# Side-chain changes in a nanobody against a nuclear transport factor 2 family protein

The target is a nuclear transport factor 2 family protein from Bacteroidota.

Target sequence: MRTTKEVWEHHCIAFANANIDDVMFDFADDAIYVTTNKVIKGKENIYKQYDNHFKSLEVGSTSKIVSETIEGEIVFFEWTADTPSIYIADGVDTFVIRDGFIVAQTVRGTVISKVK

Starting nanobody (VHH), numbered sequentially along the chain: QVQLVESGGGLVQAGGSLRLSCAASGRSISDFLMAWFRQAPGKEREFVAAVTSGDKIYYADSVKGRFTISRDNAKNTVFLQMNSLKPEDTAVYYCAAEEEVDVSDPGERENYWGQGTQVTVSS

A model of the two together, with the target as the first chain:
Amino acid sequence: MRTTKEVWEHHCIAFANANIDDVMFDFADDAIYVTTNKVIKGKENIYKQYDNHFKSLEVGSTSKIVSETIEGEIVFFEWTADTPSIYIADGVDTFVIRDGFIVAQTVRGTVISKVK
Amino acid sequence: QVQLVESGGGLVQAGGSLRLSCAASGRSISDFLMAWFRQAPGKEREFVAAVTSGDKIYYADSVKGRFTISRDNAKNTVFLQMNSLKPEDTAVYYCAAEEEVDVSDPGERENYWGQGTQVTVSS
Repeated sequence: MRTTKEVWEHHCIAFANANIDDVMFDFADDAIYVTTNKVIKGKENIYKQYDNHFKSLEVGSTSKIVSETIEGEIVFFEWTADTPSIYIADGVDTFVIRDGFIVAQTVRGTVISKVK
Repeated sequence: QVQLVESGGGLVQAGGSLRLSCAASGRSISDFLMAWFRQAPGKEREFVAAVTSGDKIYYADSVKGRFTISRDNAKNTVFLQMNSLKPEDTAVYYCAAEEEVDVSDPGERENYWGQGTQVTVSS
């Protein structure tokens, strides 16, 4: 059974490779994805979120994890993104990792649009 | 509808200062993320600074410590104080008013842009 840190490290590699099947391997079947205005329940629905993200990546996009904290079941991390069309300075996520899988993810970040 | 008009651009020697203004009409700037962007000839438009409706402030690394964004909701105006100007700061500077949108749920959004003001920094 994978530890919290092992799941986090695998997930970072899978996400960096834009490997949707490998990213989704880390999620529990009944995981939830929580954002400011909605809760997405279940691995199949979370798949759609990640699928949309990877399909929308622009050439020349960069992102960077600027801090991470791992404590017990929790991974808290902050990130930035800089793409041709948007800038995000204040990205923040939390993962809850239990029994070798992500059972919950939260996401927040303010989008600054570079285009009309 | 929101109308944005930038002013305060001009020619300045390296090391000098300028203060840009962006006057808004139509709606209150207090409802928006207010941002400055710049574009030099042959380059992509780049982020300079932003202030959210909640007064959180962001700067591009290239201007941090030299530029200060502020807003005056009573005057419906946002400012960019530019100090220690360098030739690489030469650009057209644009003001934008943006509806705040979260990364995980971008939705529809309103964006408004000014016409731009030229800043030229000579060596």

All structures and effects described here are computed predictions, and none has been checked by experiment.

## p.Val103Lys

The change p.Val103Lys, in the binder's CDR3, is predicted to weaken binding, so the starting design remains the current lead. Valine rests against target Trp79, Ile88 and Gly109, with a main-chain hydrogen bond to Gly109. Lysine keeps these contacts and adds target Val107, but probably pays a price for bringing a charge into such nonpolar surroundings.

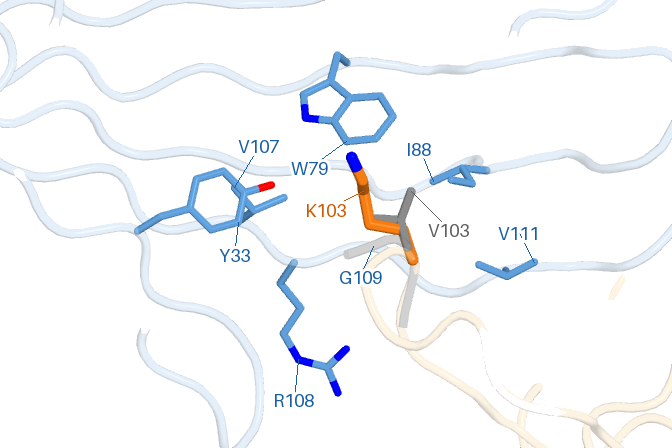
The p.Val103Lys site, with the old side chain in gray, the new one in orange, and target residues including Trp79, Ile88 and Val107 in blue. These views use one predicted model apiece and draw its polar contacts as dashes; some don't hold up in repeat predictions, and the text doesn't count them.

## p.Tyr58Val

In CDR2, p.Tyr58Val ranks higher and becomes the current lead. Tyrosine lies against target Ala89 and Asp90 and hydrogen-bonds to the latter, whereas valine only grazes them. Binder Lys56 now forms a salt bridge with Asp90, which may outweigh that loss and the disappearance of hydrogen bonds from binder Val101 and Asp102 to the target backbone.

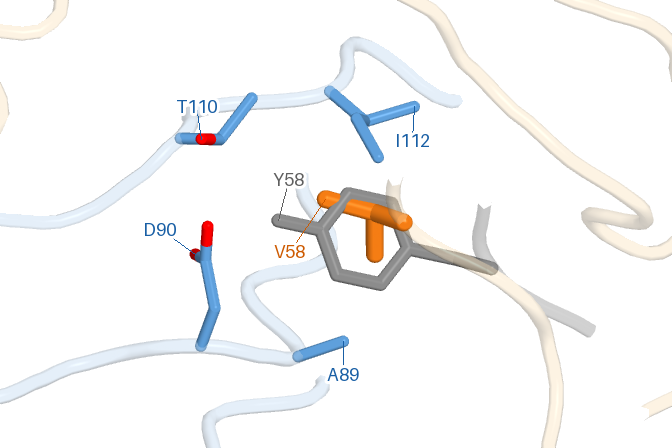
The p.Tyr58Val site beside target Ala89, Asp90, Thr110 and Ile112.

## p.Glu98Ile

The CDR3 change p.Glu98Ile is predicted to be very harmful and is discarded. Glutamate touches target Ser113 and hydrogen-bonds to its backbone. An isoleucine side chain cannot make that bond, a plausible cause of the decline, although the variant cannot be placed reliably on the target.

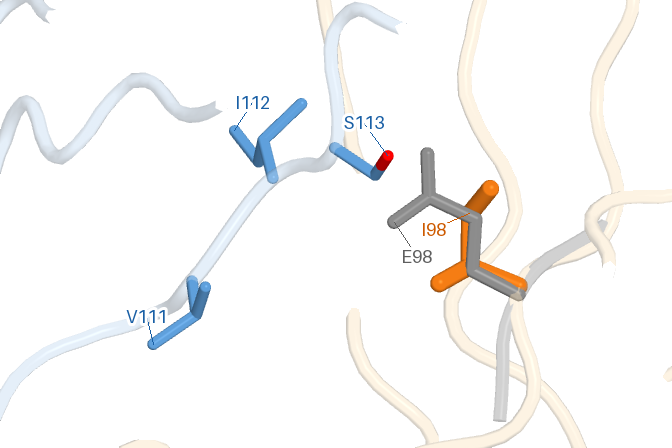
The p.Glu98Ile variant overlaid on the earlier pose, near target Val111, Ile112 and Ser113.

## p.Arg109His

With p.Arg109His in CDR3, the nanobody underperforms the current lead in silico. Arginine only brushes target Val111, Ile112 and Ser113, while histidine settles against Ser113. Elsewhere the loop regains hydrogen bonds to the target backbone, but binder Asp102 loses target Thr35 and binder Val103 loses target Val107. The exchange appears unfavorable, and arginine stays.

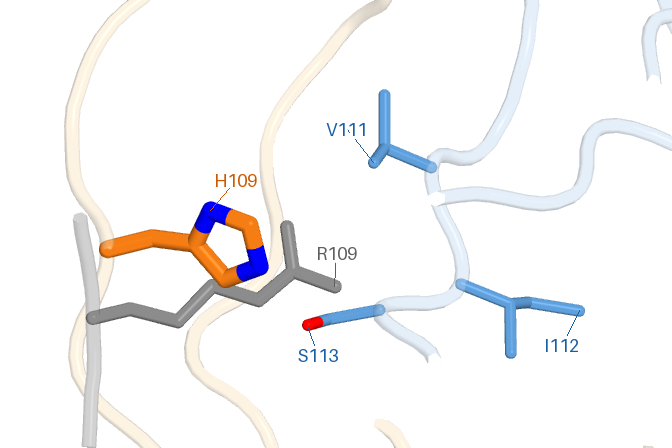
The p.Arg109His site with target Val111, Ile112 and Ser113.

## p.Val101Phe

Also in CDR3, p.Val101Phe is predicted to diminish binding sharply and is not kept. Both side chains lie against target Val111, so the contacts do not explain the difference. One possibility is that the compact, beta-branched valine better supports the shape of the loop.

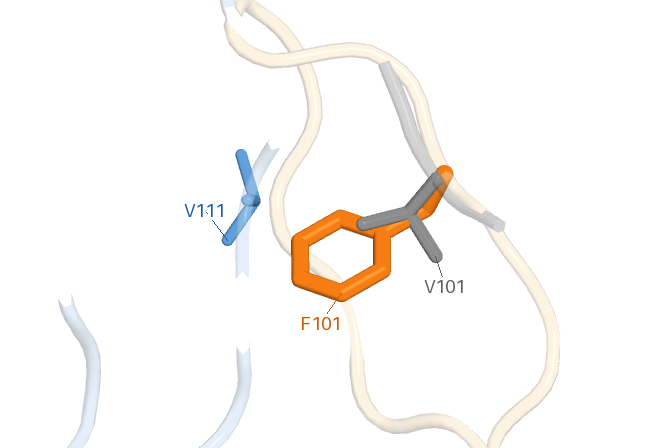
The p.Val101Phe site next to target Val111.

## p.Gly107Tyr

The CDR3 change p.Gly107Tyr is predicted to boost binding and joins p.Tyr58Val in the current lead. Glycine has no lasting contact with the target, whereas the tyrosine ring reaches target Ser56 and Ile86. Binder Asp102 also gains a hydrogen bond to the backbone of target Asn37, and binder Arg109 comes to rest on target Ser113. Covering previously unused surface probably supplies part of the benefit.

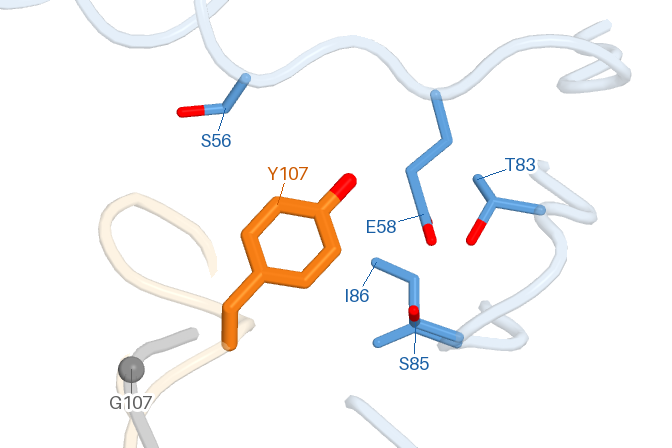
The p.Gly107Tyr site among target Ser56, Glu58, Thr83, Ser85 and Ile86.

## p.Leu33Phe

In CDR1, p.Leu33Phe ranks far lower than the current lead and is dropped. Leucine skims target Thr110, Val111 and Ile112. Phenylalanine presses more fully against this stretch, but binder Ala50 loses its contact with Ile112. The ring may disturb the fit of its neighbors, so that closer contact at one position comes at a cost overall.

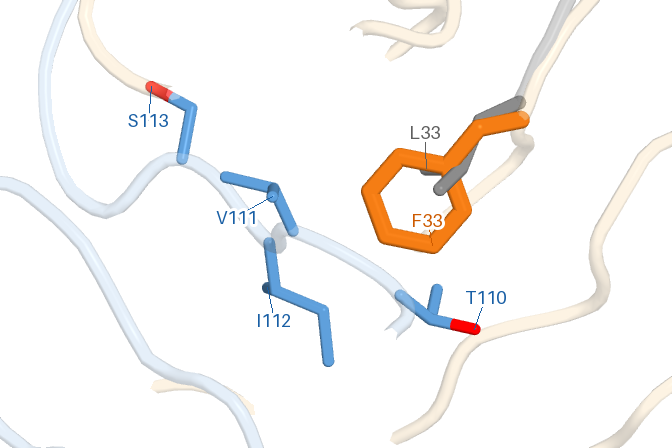
The p.Leu33Phe site facing target Thr110 through Ser113.

## p.Ala50Leu

The CDR2 change p.Ala50Leu is predicted to weaken binding greatly, and alanine is retained. Its methyl group sits against target Ile112. Leucine touches both Ile112 and target Thr110, but binder Val58 no longer reaches Ile112. As at binder position 33, the result suggests little room for extra bulk on this side of the target isoleucine.

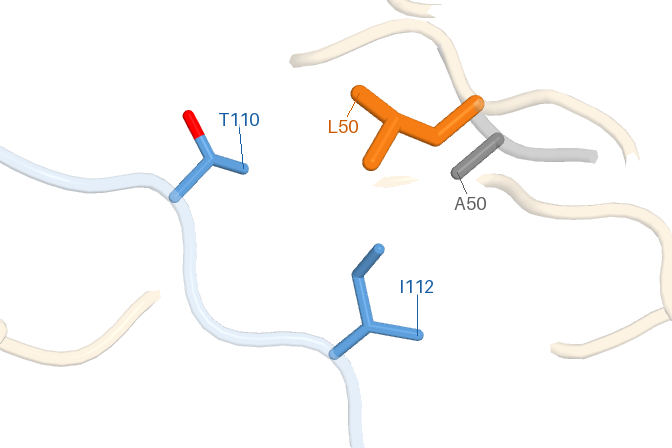
The p.Ala50Leu site with target Thr110 and Ile112.

## p.Arg109Leu

The variant carrying p.Arg109Leu in CDR3 ranks lower and is set aside. In the current lead, arginine lies against target Ser113 and donates a hydrogen bond to the backbone of target Val111. Leucine preserves only the Ser113 contact. Together with the histidine result, this suggests that arginine's long reach and polar tip suit the position.

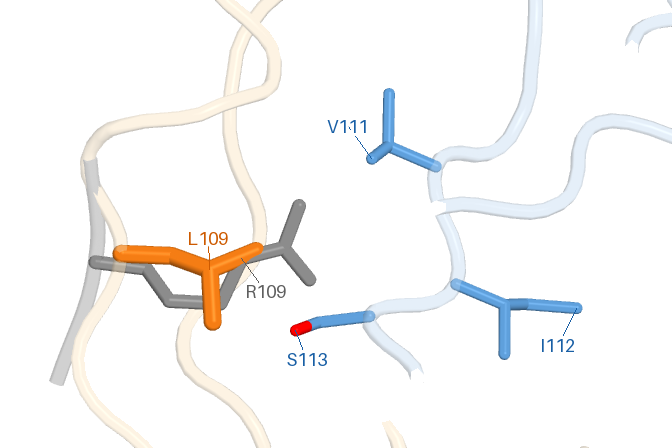
The p.Arg109Leu site alongside target Val111, Ile112 and Ser113.

## p.Val103His + p.Tyr107Arg

The paired CDR3 changes p.Val103His + p.Tyr107Arg underperform by a wide margin in silico, and neither is kept. In the current lead, binder Val103 nestles among target Trp79, Val107, Arg108, Gly109 and Val111, while binder Tyr107 covers target Ser56 and Ile86. No dependable binding geometry emerges for the variant. Both replacements bring more polar groups to partly hydrophobic sites, but their effects cannot be separated.

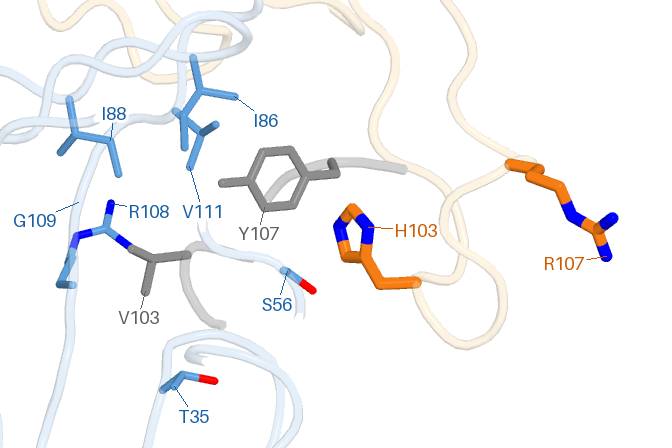
The p.Val103His + p.Tyr107Arg variant superimposed on the earlier pose, with target Ser56, Ile86, Arg108, Gly109 and Val111.

## p.Asp105Leu

In CDR3, p.Asp105Leu is predicted to be strongly harmful, leaving the current lead in place. Aspartate makes no persistent target contact, and the variant's placement is uncertain, so contacts offer no explanation. Aspartate often stabilizes turns and is comfortable in water, and leucine may fail in either role.

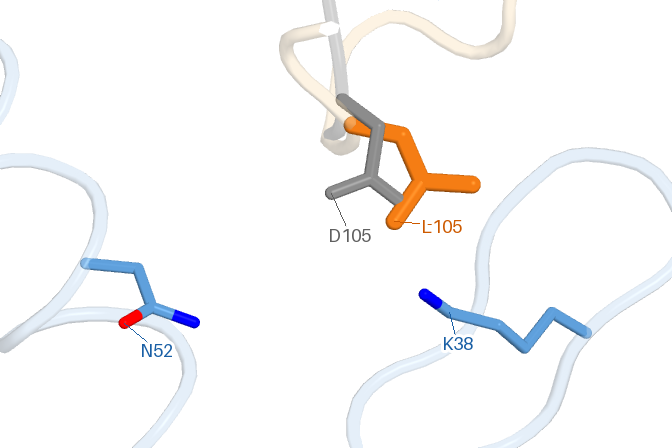
The p.Asp105Leu site with target Lys38 and Asn52.

## p.Pro106Ile

At the next CDR3 position, p.Pro106Ile ranks much lower and is rejected. Proline touches target Ile86 and Val111, while isoleucine keeps only Val111. Some contacts form elsewhere, but others lapse, including that between binder Val58 and target Ile112. Because proline restricts the backbone, it may hold the loop in shape as well as providing a nonpolar surface.

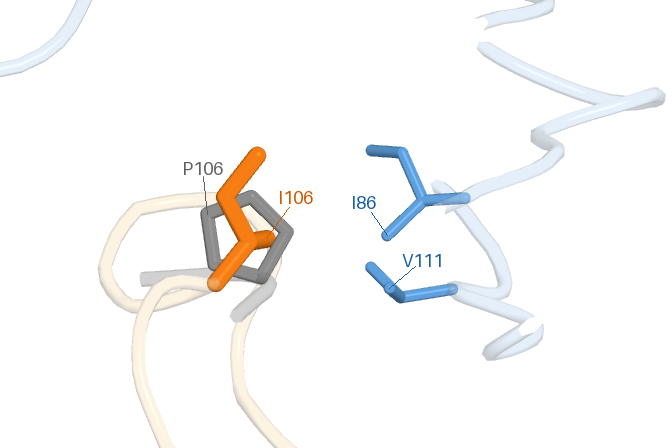
The p.Pro106Ile site near target Ile86 and Val111.

## p.Val103Gly + p.Arg109Gln

Together, the CDR3 changes p.Val103Gly + p.Arg109Gln are predicted to diminish binding severely and are not carried forward. Glycine removes the side chain that fills the patch around target Trp79, and glutamine shortens the one that reaches the backbone of target Val111. Either loss could matter, and the modelled complex is too uncertain to show new contacts.

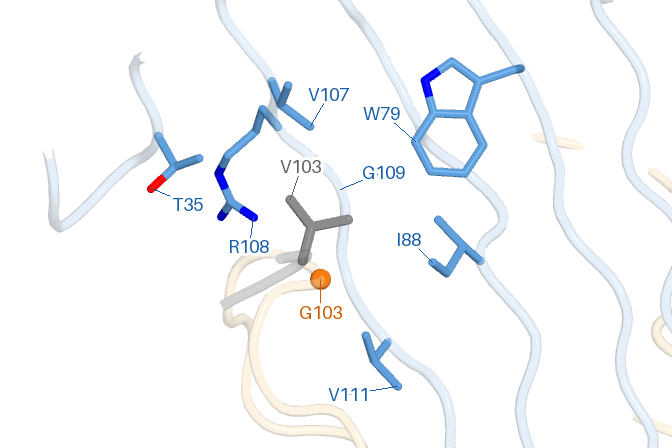
The p.Val103Gly site with target Trp79, Ile88, Val107 and Val111.

## p.Tyr107Leu

The CDR3 variant p.Tyr107Leu underperforms in silico, so tyrosine stays. Leucine keeps the contact with target Ile86 but gives up target Ser56. Binder Asp102 also switches its hydrogen bond from the backbone of target Asn37 to that of Thr36. Tyrosine's advantage over both glycine and leucine probably lies in spanning Ser56 and Ile86 at once.

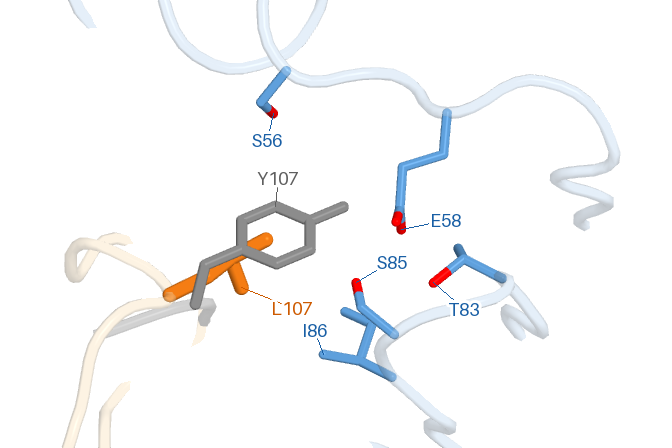
The p.Tyr107Leu site beside target Ser56, Ser85 and Ile86.

## p.Ala50Arg + p.Ser104Asn

The combination p.Ala50Arg + p.Ser104Asn, in CDR2 and CDR3, ranks far lower and is discarded. Binder Ala50 normally meets target Ile112, while binder Ser104 hydrogen-bonds to target Lys38 and, through its backbone, to target Gln49. The variant has no trustworthy docked arrangement. A large, charged arginine seems ill suited to a site that disfavors leucine, though asparagine may contribute too.

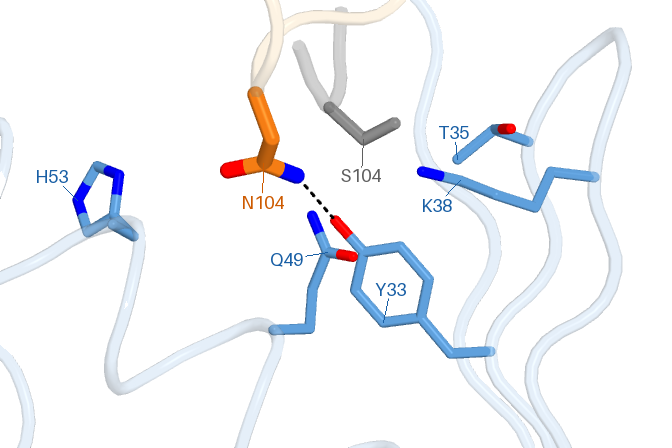
The p.Ser104Asn site among target Tyr33, Thr35, Lys38, Gln49 and His53.

## p.Ser104Gln

The single CDR3 change p.Ser104Gln is predicted to weaken binding and is not adopted. Glutamine retains the main-chain bond to target Gln49 and leans on both Gln49 and target Thr35. However, serine's bond to target Lys38 disappears, and binder Asp102 lets go of target Asn37. A short hydroxyl side chain seems to fit this polar network better.

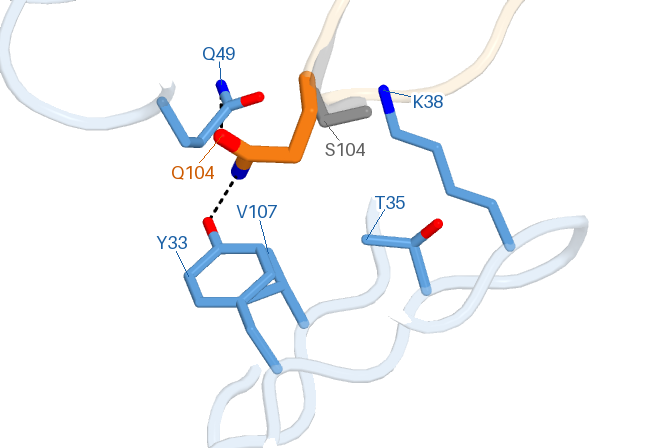
The p.Ser104Gln site with target Thr35, Lys38 and Gln49.

## p.Leu33Glu + p.Asp102Thr

Spanning CDR1 and CDR3, p.Leu33Glu + p.Asp102Thr is predicted to be very harmful, and the current lead stands. Binder Leu33 lies lightly against target Thr110 through Ile112, and binder Asp102 hydrogen-bonds to target Thr35 and the backbone of Asn37. The variant's contacts cannot be assigned with confidence. A charge near Ile112, disruption of the aspartate's bonds, or both could be responsible.

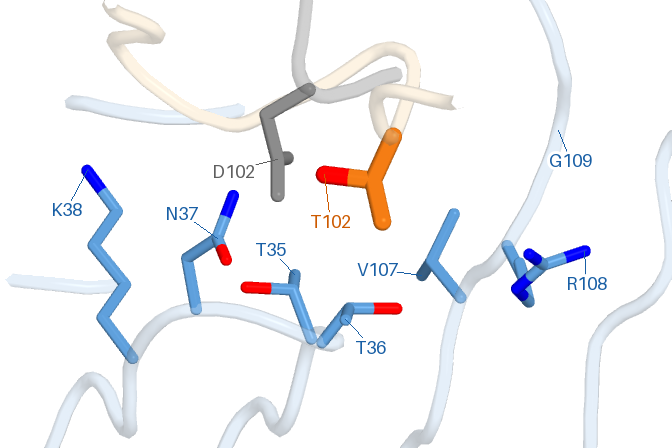
The p.Asp102Thr site facing target Thr35, Thr36, Asn37 and Lys38.

## p.Asn111Thr

Near the end of CDR3, p.Asn111Thr ranks much lower, so asparagine is kept. Its amide hydrogen-bonds to the backbone of target Val115, whereas threonine makes only a glancing contact with target Ser113. Binder Ala50 also loses touch with target Ile112. Although polar, threonine is probably too short to reproduce the bond.

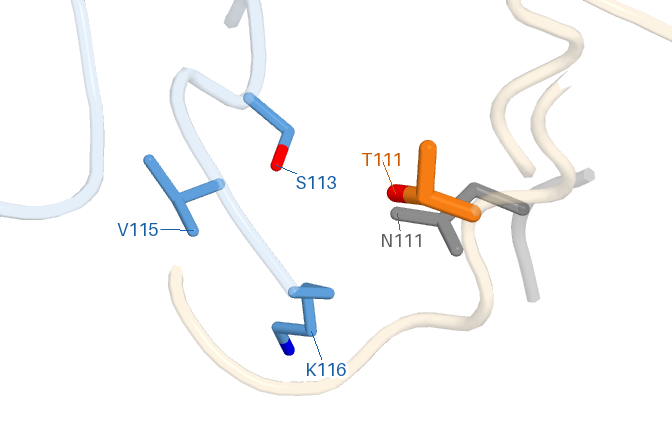
The p.Asn111Thr site near target Ser113, Val115 and Lys116.

## p.Val58Phe + p.Glu98Asn

The pair p.Val58Phe + p.Glu98Asn, in CDR2 and CDR3, is predicted to strengthen binding and becomes the current lead. Where valine rests on target Ile112, phenylalanine also covers target Ala89, Asp90 and Thr110. Asparagine preserves glutamate's hydrogen bond to the backbone of target Ser113. Binder Leu33 closes onto Ile112 and binder Trp113 bonds to the backbone of target Val115, although binder Phe37 loses Ser113. Broader packing with a conserved polar bond may explain the gain, but neither change can be credited alone.

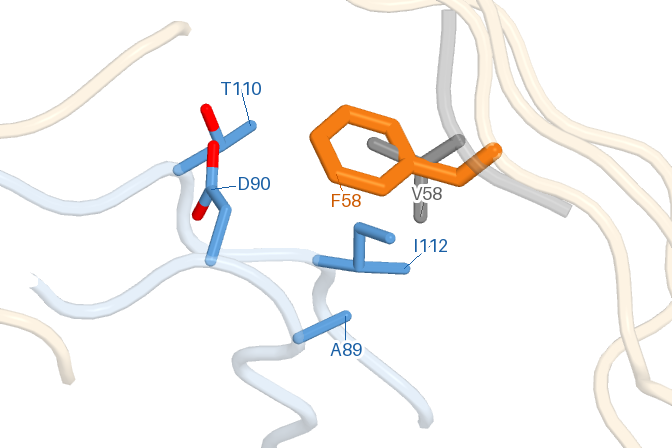
The p.Val58Phe site with target Ala89, Asp90, Thr110 and Ile112.

## p.Tyr58Phe + p.Glu98Asn + p.Gly107Tyr

The best design overall differs from the start by p.Tyr58Phe + p.Glu98Asn + p.Gly107Tyr, with position 58 having passed through valine. It ranks far higher than the starting nanobody, and its interface is modelled with confidence.

Final sequence: QVQLVESGGGLVQAGGSLRLSCAASGRSISDFLMAWFRQAPGKEREFVAAVTSGDKIFYADSVKGRFTISRDNAKNTVFLQMNSLKPEDTAVYYCAANEEVDVSDPYERENYWGQGTQVTVSS

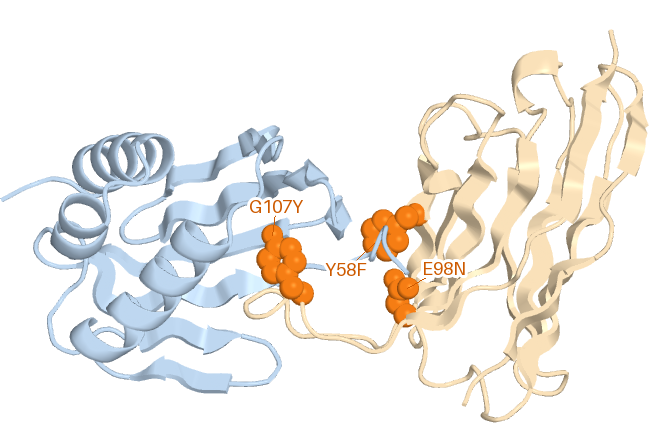
The whole final complex, with the target in pale blue, the binder in pale orange and the side chains that differ from the start as orange spheres.

## What this target wants from a binder

The predictions favor a closely fitted nonpolar surface around target Ile112, made by binder Leu33, Phe47, Ala50 and Phe58. Leucine at 33 and alanine at 50 are preferred to larger residues. Position 58 is more accommodating: valine outranks tyrosine, and phenylalanine ranks higher still when accompanied by Asn98. Nearby, binder Lys56 pairs with target Asp90, while framework Phe37 and Trp113 meet the target's C-terminal tail.

In CDR3, the predictions favor valines at 101 and 103, the latter against target Trp79, a proline at 106, and a tyrosine at 107 spanning target Ser56 and Ile86. They also favor polar side chains of suitable reach. Binder Asn98 or Glu98, Arg109 and Asn111 can bond to the backbone of the target's tail, while binder Asp102 and Ser104 engage target Thr35, Asn37 and Lys38. Binder Asp105 is worth keeping despite its lack of steady contact.

The changes predicted to be harmful, and so best avoided, add bulk at binder positions 33, 50 or 101, put a charge at 103, replace Asp105 or Pro106 with branched hydrophobic residues, or trade a side-chain hydrogen bond in CDR3 for packing alone.